# Substitutions in a nanobody against a bacterial pathogenicity locus protein

Target, the bacterial pathogenicity locus protein: MAFNAAEKAALLTVKGIGEKVILRLEQMGIDSLAKLAQANPQDITEQAASLVGSNCWKNSPQAKAAISMAVDFAQKSVLKADE

Starting nanobody, numbered sequentially along the chain: EVQLLESGGGEVQPGGSLRLSCAASGFTISRYVMSWYRQAPGKQREWVSTIFRDGRTYYAESVKGRFTISRDNAKNTLYLQMSSLRAEDTAVYYCAREIYTITSSGRPTYFIVWGQGTLVTVKP

The predicted pose of the binder on its target:
């Protein structure tokens, strides 16, 4: 599964989120804004880095900020059912 | 109940402009992610533009700089202002309400409510 075009376009505008980061999210099973809204940003940065074998990216303050902003955006897009 | 009714389509010459409208009923448009899609003859429906609940707007690369999505919350209406139209913009344009939800059990879902479409023809 993959993010749809509207989701991709929105995510790509977040500073630090490019096609490579979106692919990593999809590889982790995070392929919609609803799923991204439920994710822990720190878990994402740790897991995405291990999938591609890059430690420089995961330790970057820019990467952590980018993922946090993407999660926050996703949370604002989701309509929650009554729980 | 929930309805999306597009209007404003028609024939136009290359370089021309049109404004599409999508009157929404049965829900408050500003509470939802709203989009325009289009489908040219013989092709799959493709995304054109989206306005998110916070008012941020996004565009497919093929229309960026030429199309503007907007909404009028008082009229509960979504708009697509199209300018610099080209023959390849010829399509049926659909208003869409995109719904991202999380169920009470925590399972994420996604679905779209479609309008009926309005035809835009840009003469070659």
């Amino acid at each position: 599964m993959a993010f749809n075009a509207a989701e991709k376009a929105a995510l790509l505008t977040v500073k630090g989120i490019g096609e490579k980061v979106i692919l990593r999210l999809e590889q982790m099973g995070i392929d919609s804004l609803a799923k991204l809204a439920q994710a822990n940003p720190q878990d994402i940065t740790e897991q995405a880095a291990s999938l591609v074998g890059s430690n420089c990216w995961k330790n970057s303050p820019q990467a952590k900020a980018a993922i946090s902003m993407a999660v926050d955006f996703a949370q604002k897009s989701v309509l929650k059912a009554d729980e | 109940e929930v309805q999306l009714l597009e209007s404003g389509g028609g024939e136009v010459q290359p370089g021309g402009s049109l404004r599409l409208s999508c009157a929404a009923s049965g829900f408050t448009i500003s509470r939802y992610v709203m989009s325009w899609y289009r489908q040219a003859p013989g092709k799959q429906r493709e995304w054109v533009s989206t306005i998110f609940r916070d008012g941020r707007t996004y565009y497919a690369e093929s229309v960026k700089g030429r199309f503007t999505i907007s909404r009028d919350n008082a009229k509960n209406t979504l708009y697509l202002q199209m300018s610099s139209l080209r023959a390849e913009d010829t399509a049926v344009y659909y208003c869409a309400r995109e719904i991202y939800t999380i169920t009470s059990s925590g399972r994420p879902t996604y679905f779209i409510v479609w309008g009926q479409g309005t035809l835009v023809t840009v003469k070659p």

All structures and binding effects described here were computed by a prediction model, not measured in a laboratory.

## Design 1

Changing the nanobody's phenylalanine 52 to glutamine, tyrosine 100 to lysine and serine 104 to alanine sent computed binding far below that of the starting design. Phe52 had packed against target Ala10, Leu33, Phe73 and Ser77, and Tyr100 against target Glu7, Leu33 and Val78, while Ser104 had no lasting contact. The variant could not be placed reliably, perhaps because two rings had left a largely nonpolar surface.

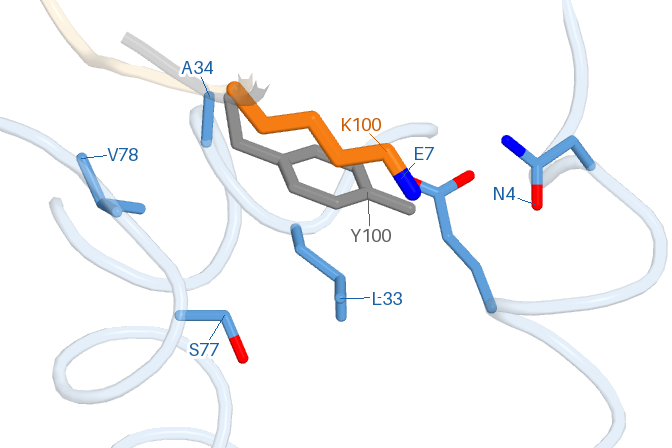
Tyrosine 100 (gray) to lysine (orange), overlaid on the earlier pose, with target residues including Glu7, Leu33 and Val78 in blue. In every panel, a dashed line is a polar contact in that particular model; the text counts only contacts that most of the models share.

## Design 2

Threonine 101 to glutamine, in CDR3, was predicted to strengthen binding, and this design became the current lead. Both side chains only grazed target Ala34, Val78 and Leu79, so the contacts did not explain the gain.

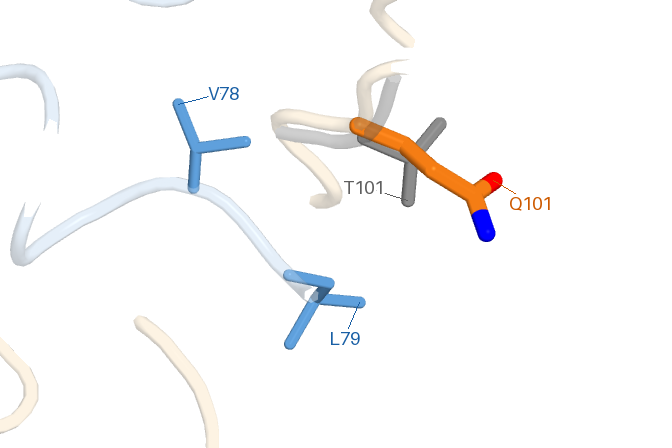
Threonine 101 to glutamine, beside target Val78 and Leu79.

## Design 3

With phenylalanine 52 to isoleucine, arginine 53 to histidine and isoleucine 102 to leucine, computed binding fell steeply. In the current lead, Arg53 hydrogen-bonded to the backbone of target Lys76 and Val78 and formed a salt bridge with target Glu83, while Ile102 rested on target Gln38 and Val78. No dependable pose emerged. Histidine lacks arginine's reach and isoleucine lacks phenylalanine's flat face, but the individual effects could not be separated.

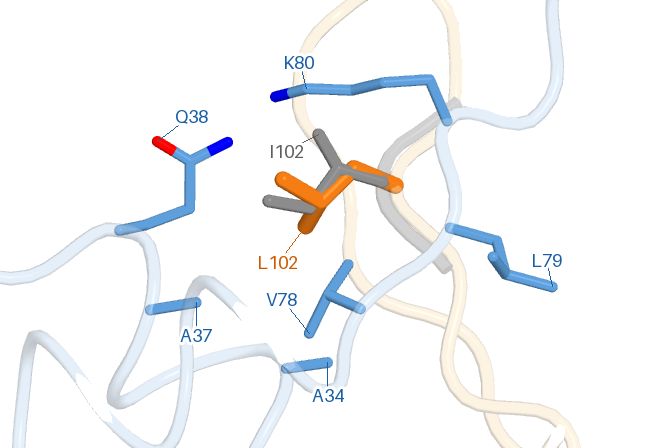
Isoleucine 102 to leucine, near target Ala34, Gln38 and Val78.

## Design 4

Arginine 31 to leucine, phenylalanine 52 to valine and tyrosine 100 to tryptophan were together predicted to weaken binding greatly. Arg31, in CDR1, had merely brushed target Leu79. Shrinking one central aromatic residue while enlarging the other seemed the likelier cause, although the new pose was too uncertain to show this.

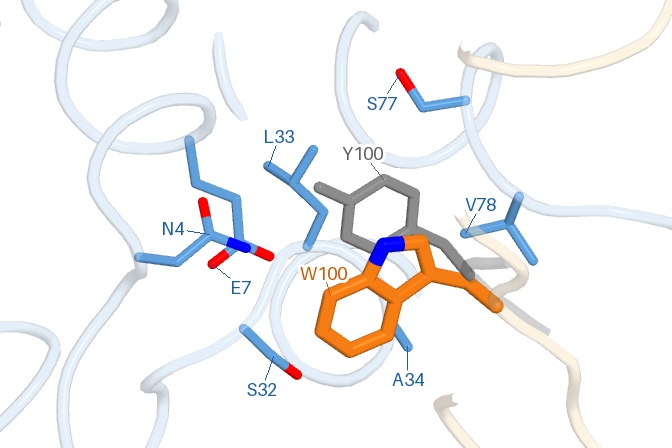
Tyrosine 100 to tryptophan, overlaid on the earlier pose near target Glu7, Leu33 and Val78.

## Design 5

Arginine 56 to asparagine, glutamine 101 back to threonine and proline 108 to alanine lowered computed binding. Pro108 had covered target Ala34, Lys35 and Gln38, of which alanine kept only Lys35. The nanobody's Gly106 also lost its hydrogen bond to target Gln38, suggesting that the rigid proline had held the loop in place. Thr101 gained packing against target Ala81 but undid an earlier improvement, and position 56 lost a faint contact with target Phe73.

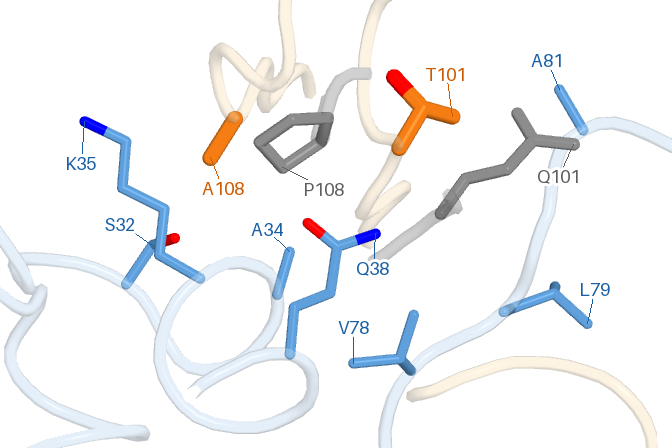
Proline 108 to alanine and glutamine 101 to threonine, with target Ala34, Lys35, Gln38 and Ala81.

## Design 6

Glycine 106 to phenylalanine was predicted to weaken binding. The backbone hydrogen bond to target Gln38 survived, leaving no explanation in the contacts. This part of CDR3 may have needed glycine's conformational freedom.

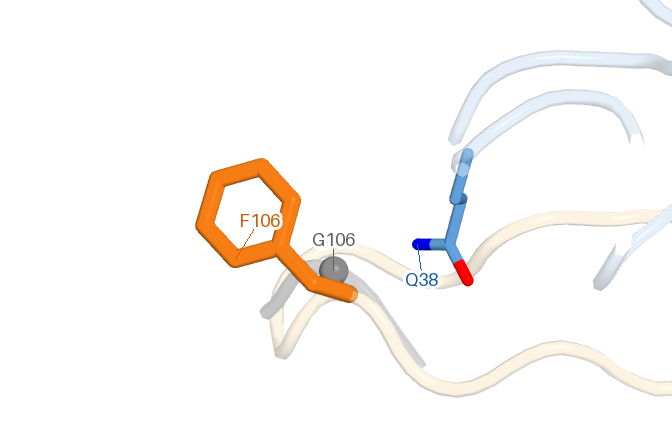
Glycine 106 to phenylalanine, beside target Gln38.

## Design 7

Changing arginine 31 to glutamine left computed binding essentially level, and the substitution was not kept. A glancing contact with target Leu79 gave way to one with target Glu83, consistent with a position at the rim of the interface.

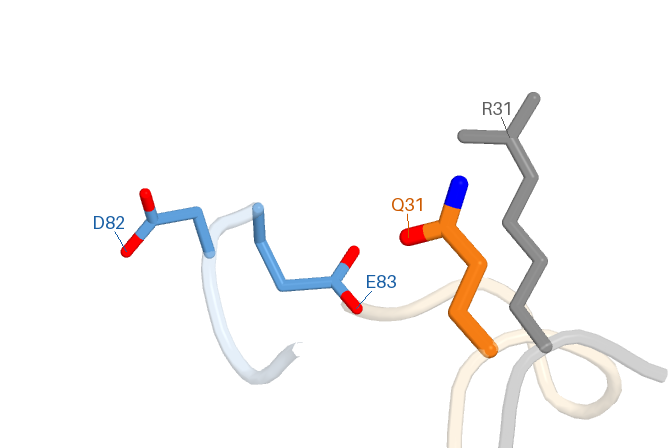
Arginine 31 to glutamine, near target Asp82 and Glu83.

## Design 8

After tyrosine 100 to isoleucine, proline 108 to glutamine and tyrosine 110 to serine, computed binding went down sharply. All three CDR3 residues had engaged the target: Tyr100 and Pro108 through packing, and Tyr110 through a hydrogen bond to target Asn4. The variant had no trustworthy pose, plausibly because the loop lost several supports at once.

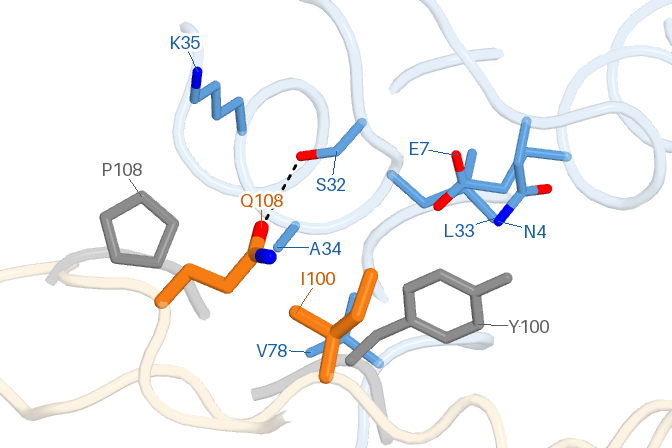
Tyrosine 100 to isoleucine and proline 108 to glutamine, with target Glu7, Leu33, Ala34 and Lys35.

## Design 9

Arginine 53 to phenylalanine, in CDR2, reduced computed binding and left the pose uncertain. A phenyl ring could neither donate arginine's hydrogen bonds to the backbone of target Lys76 and Val78 nor pair with target Glu83, which probably accounted for the decline.

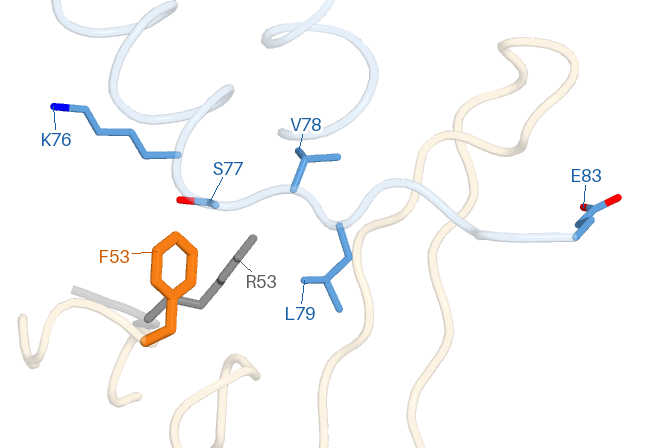
Arginine 53 to phenylalanine, near target Lys76, Val78 and Glu83.

## Design 10

Arginine 53 to lysine was predicted to weaken binding. Lysine retained both hydrogen bonds to the target backbone and the packing against target Ser77, but lost the salt bridge to target Glu83. Charge alone appeared insufficient: arginine's longer, forked side chain can reach more partners at once.

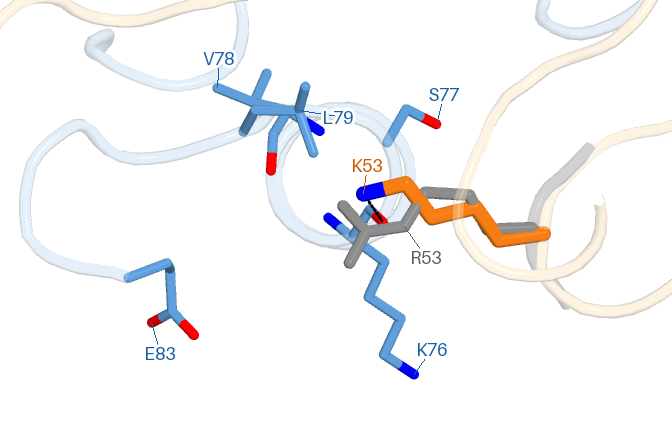
Arginine 53 to lysine, near target Lys76, Ser77, Val78 and Glu83.

## Design 11

With glutamate 98 to threonine, computed binding went up, making this the current lead. Glu98 had only skimmed target Asn4 and Ala6, and Thr98 made no persistent contact. Elsewhere, Tyr100 gained a hydrogen bond to target Glu7 and took over packing against target Ser77 from Phe52, while Tyr110 settled against target Ser32. The benefit was probably indirect, arising from a reseated CDR3 or less negative charge near target Glu7.

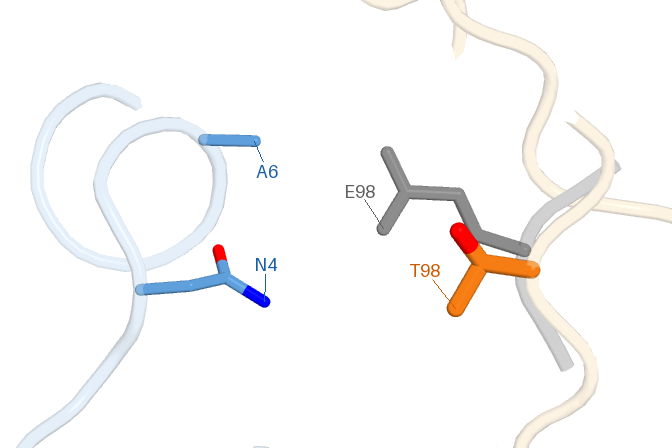
Glutamate 98 to threonine, near target Asn4 and Ala6.

## Design 12

Phenylalanine 111 to aspartate caused a large drop in computed binding, with no reliable pose. Phe111 had made no consistent contact with the target, so lost contacts could not explain this. In this particular sequence, the new charge may have disturbed CDR3.

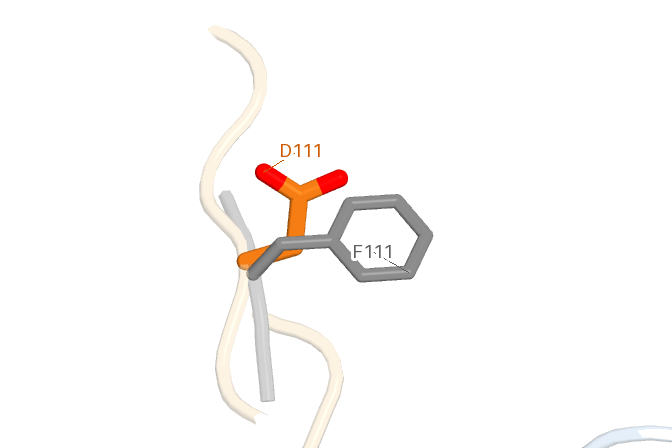
Phenylalanine 111 to aspartate, with no target residue close enough to draw.

## Design 13

Aspartate 54 to alanine, arginine 56 to proline and threonine 98 back to glutamate brought computed binding down. Positions 54 and 56 lost their light contacts with target Phe73. Glu98 and Tyr100 gained hydrogen bonds to target Asn4, but Tyr100 lost its bond to target Glu7, and Arg53 its bond to target Lys76. The new contacts apparently did not compensate, though proline may also have strained CDR2.

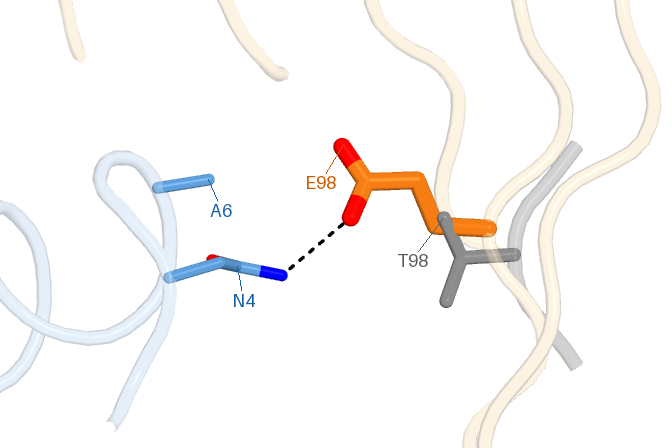
Threonine 98 to glutamate, near target Asn4 and Ala6.

## Design 14

The combination of aspartate 54 to glutamate, arginine 56 to proline and tyrosine 110 to arginine was predicted to weaken binding. The nanobody adopted a different pose, with Glu54 hydrogen-bonded to target Asn40, Pro56 against target Gln75 and Arg110 in a salt bridge with target Asp82. These contacts said little about how each substitution would suit the original site.

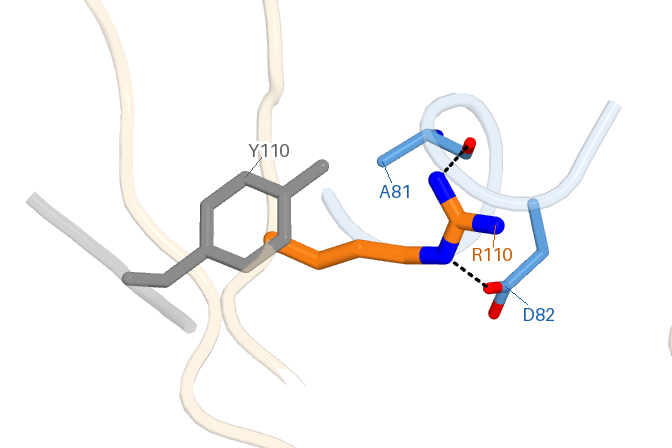
Tyrosine 110 to arginine near target Ala81 and Asp82, with the earlier nanobody overlaid on the new pose.

## Design 15

Arginine 107 to asparagine, tyrosine 110 to arginine and phenylalanine 111 to aspartate raised computed binding, and all three were kept. Arg110 preserved the packing against target Ser32 and added packing and a salt bridge with target Glu7, although Ile102 lost contact with target Val78. Positions 107 and 111 had no stable target contact before or after.

The salt bridge was a plausible contributor, but no design isolated it. Asp111 had been very unfavorable alone, and Arg110 had appeared in a poorer combination, so their effects seemed to depend on the surrounding sequence.

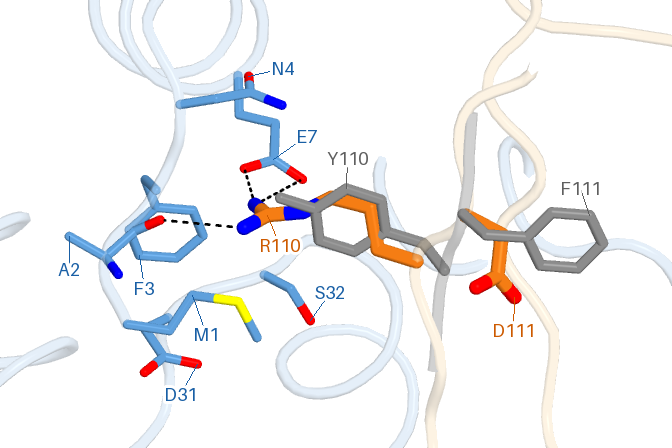
Tyrosine 110 to arginine and phenylalanine 111 to aspartate, with target Asn4, Glu7 and Ser32.

## Design 16

Threonine 50 to leucine was predicted to weaken binding severely, and the current lead stood. Thr50, in CDR2, had sat against target Ala6. The variant could not be positioned with confidence, possibly because the larger leucine crowded that target helix.

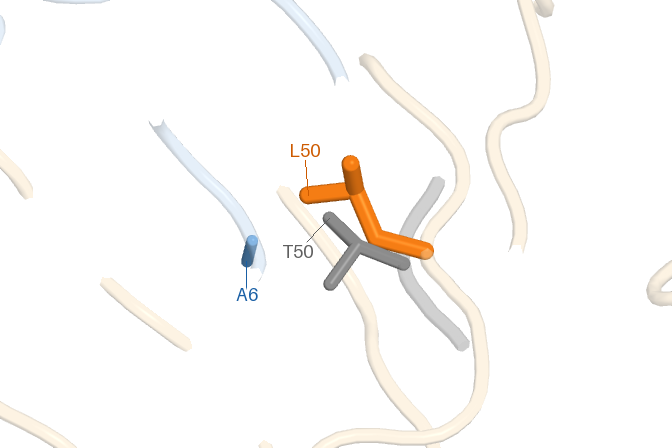
Threonine 50 to leucine, beside target Ala6.

## The final design

Design 15 was the best overall, with computed binding far above the start and a moderately confident predicted interface. It carried glutamate 98 to threonine, threonine 101 to glutamine, arginine 107 to asparagine, tyrosine 110 to arginine and phenylalanine 111 to aspartate.

Final sequence: EVQLLESGGGEVQPGGSLRLSCAASGFTISRYVMSWYRQAPGKQREWVSTIFRDGRTYYAESVKGRFTISRDNAKNTLYLQMSSLRAEDTAVYYCARTIYQITSSGNPTRDIVWGQGTLVTVKP

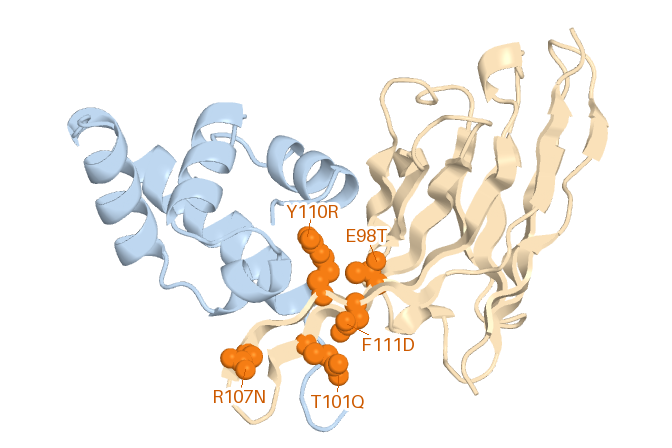
The final complex, with the target pale blue, the nanobody pale orange and side chains that differ from the start as orange spheres.

## What this target wants from a binder

The predictions favored keeping the aromatic Phe52 and Tyr100 over the patch around target Leu33, although neither was changed alone. Tyr100 also hydrogen-bonded to target Glu7 and, backbone to backbone, to target Leu79. The nanobody's Trp47, Tyr58 and small Thr50 covered the target helix from Ala5 to Thr13, while its Tyr32 and Ile99 packed against target Leu79.

Arginine was favored at position 53, linking the target's backbone and Glu83. It also suited position 110, opposite target Glu7, when accompanied by Asn107 and Asp111. Elsewhere in CDR3, the predictions preferred neutral Thr98 and Gln101, with Ile102, Gly106 and Pro108 fitted around target Gln38.

They disfavored bulk at positions 50 and 106, lysine or phenylalanine at 53, glutamate at 98, aspartate at 111 on its own, and replacing several central contact residues at once.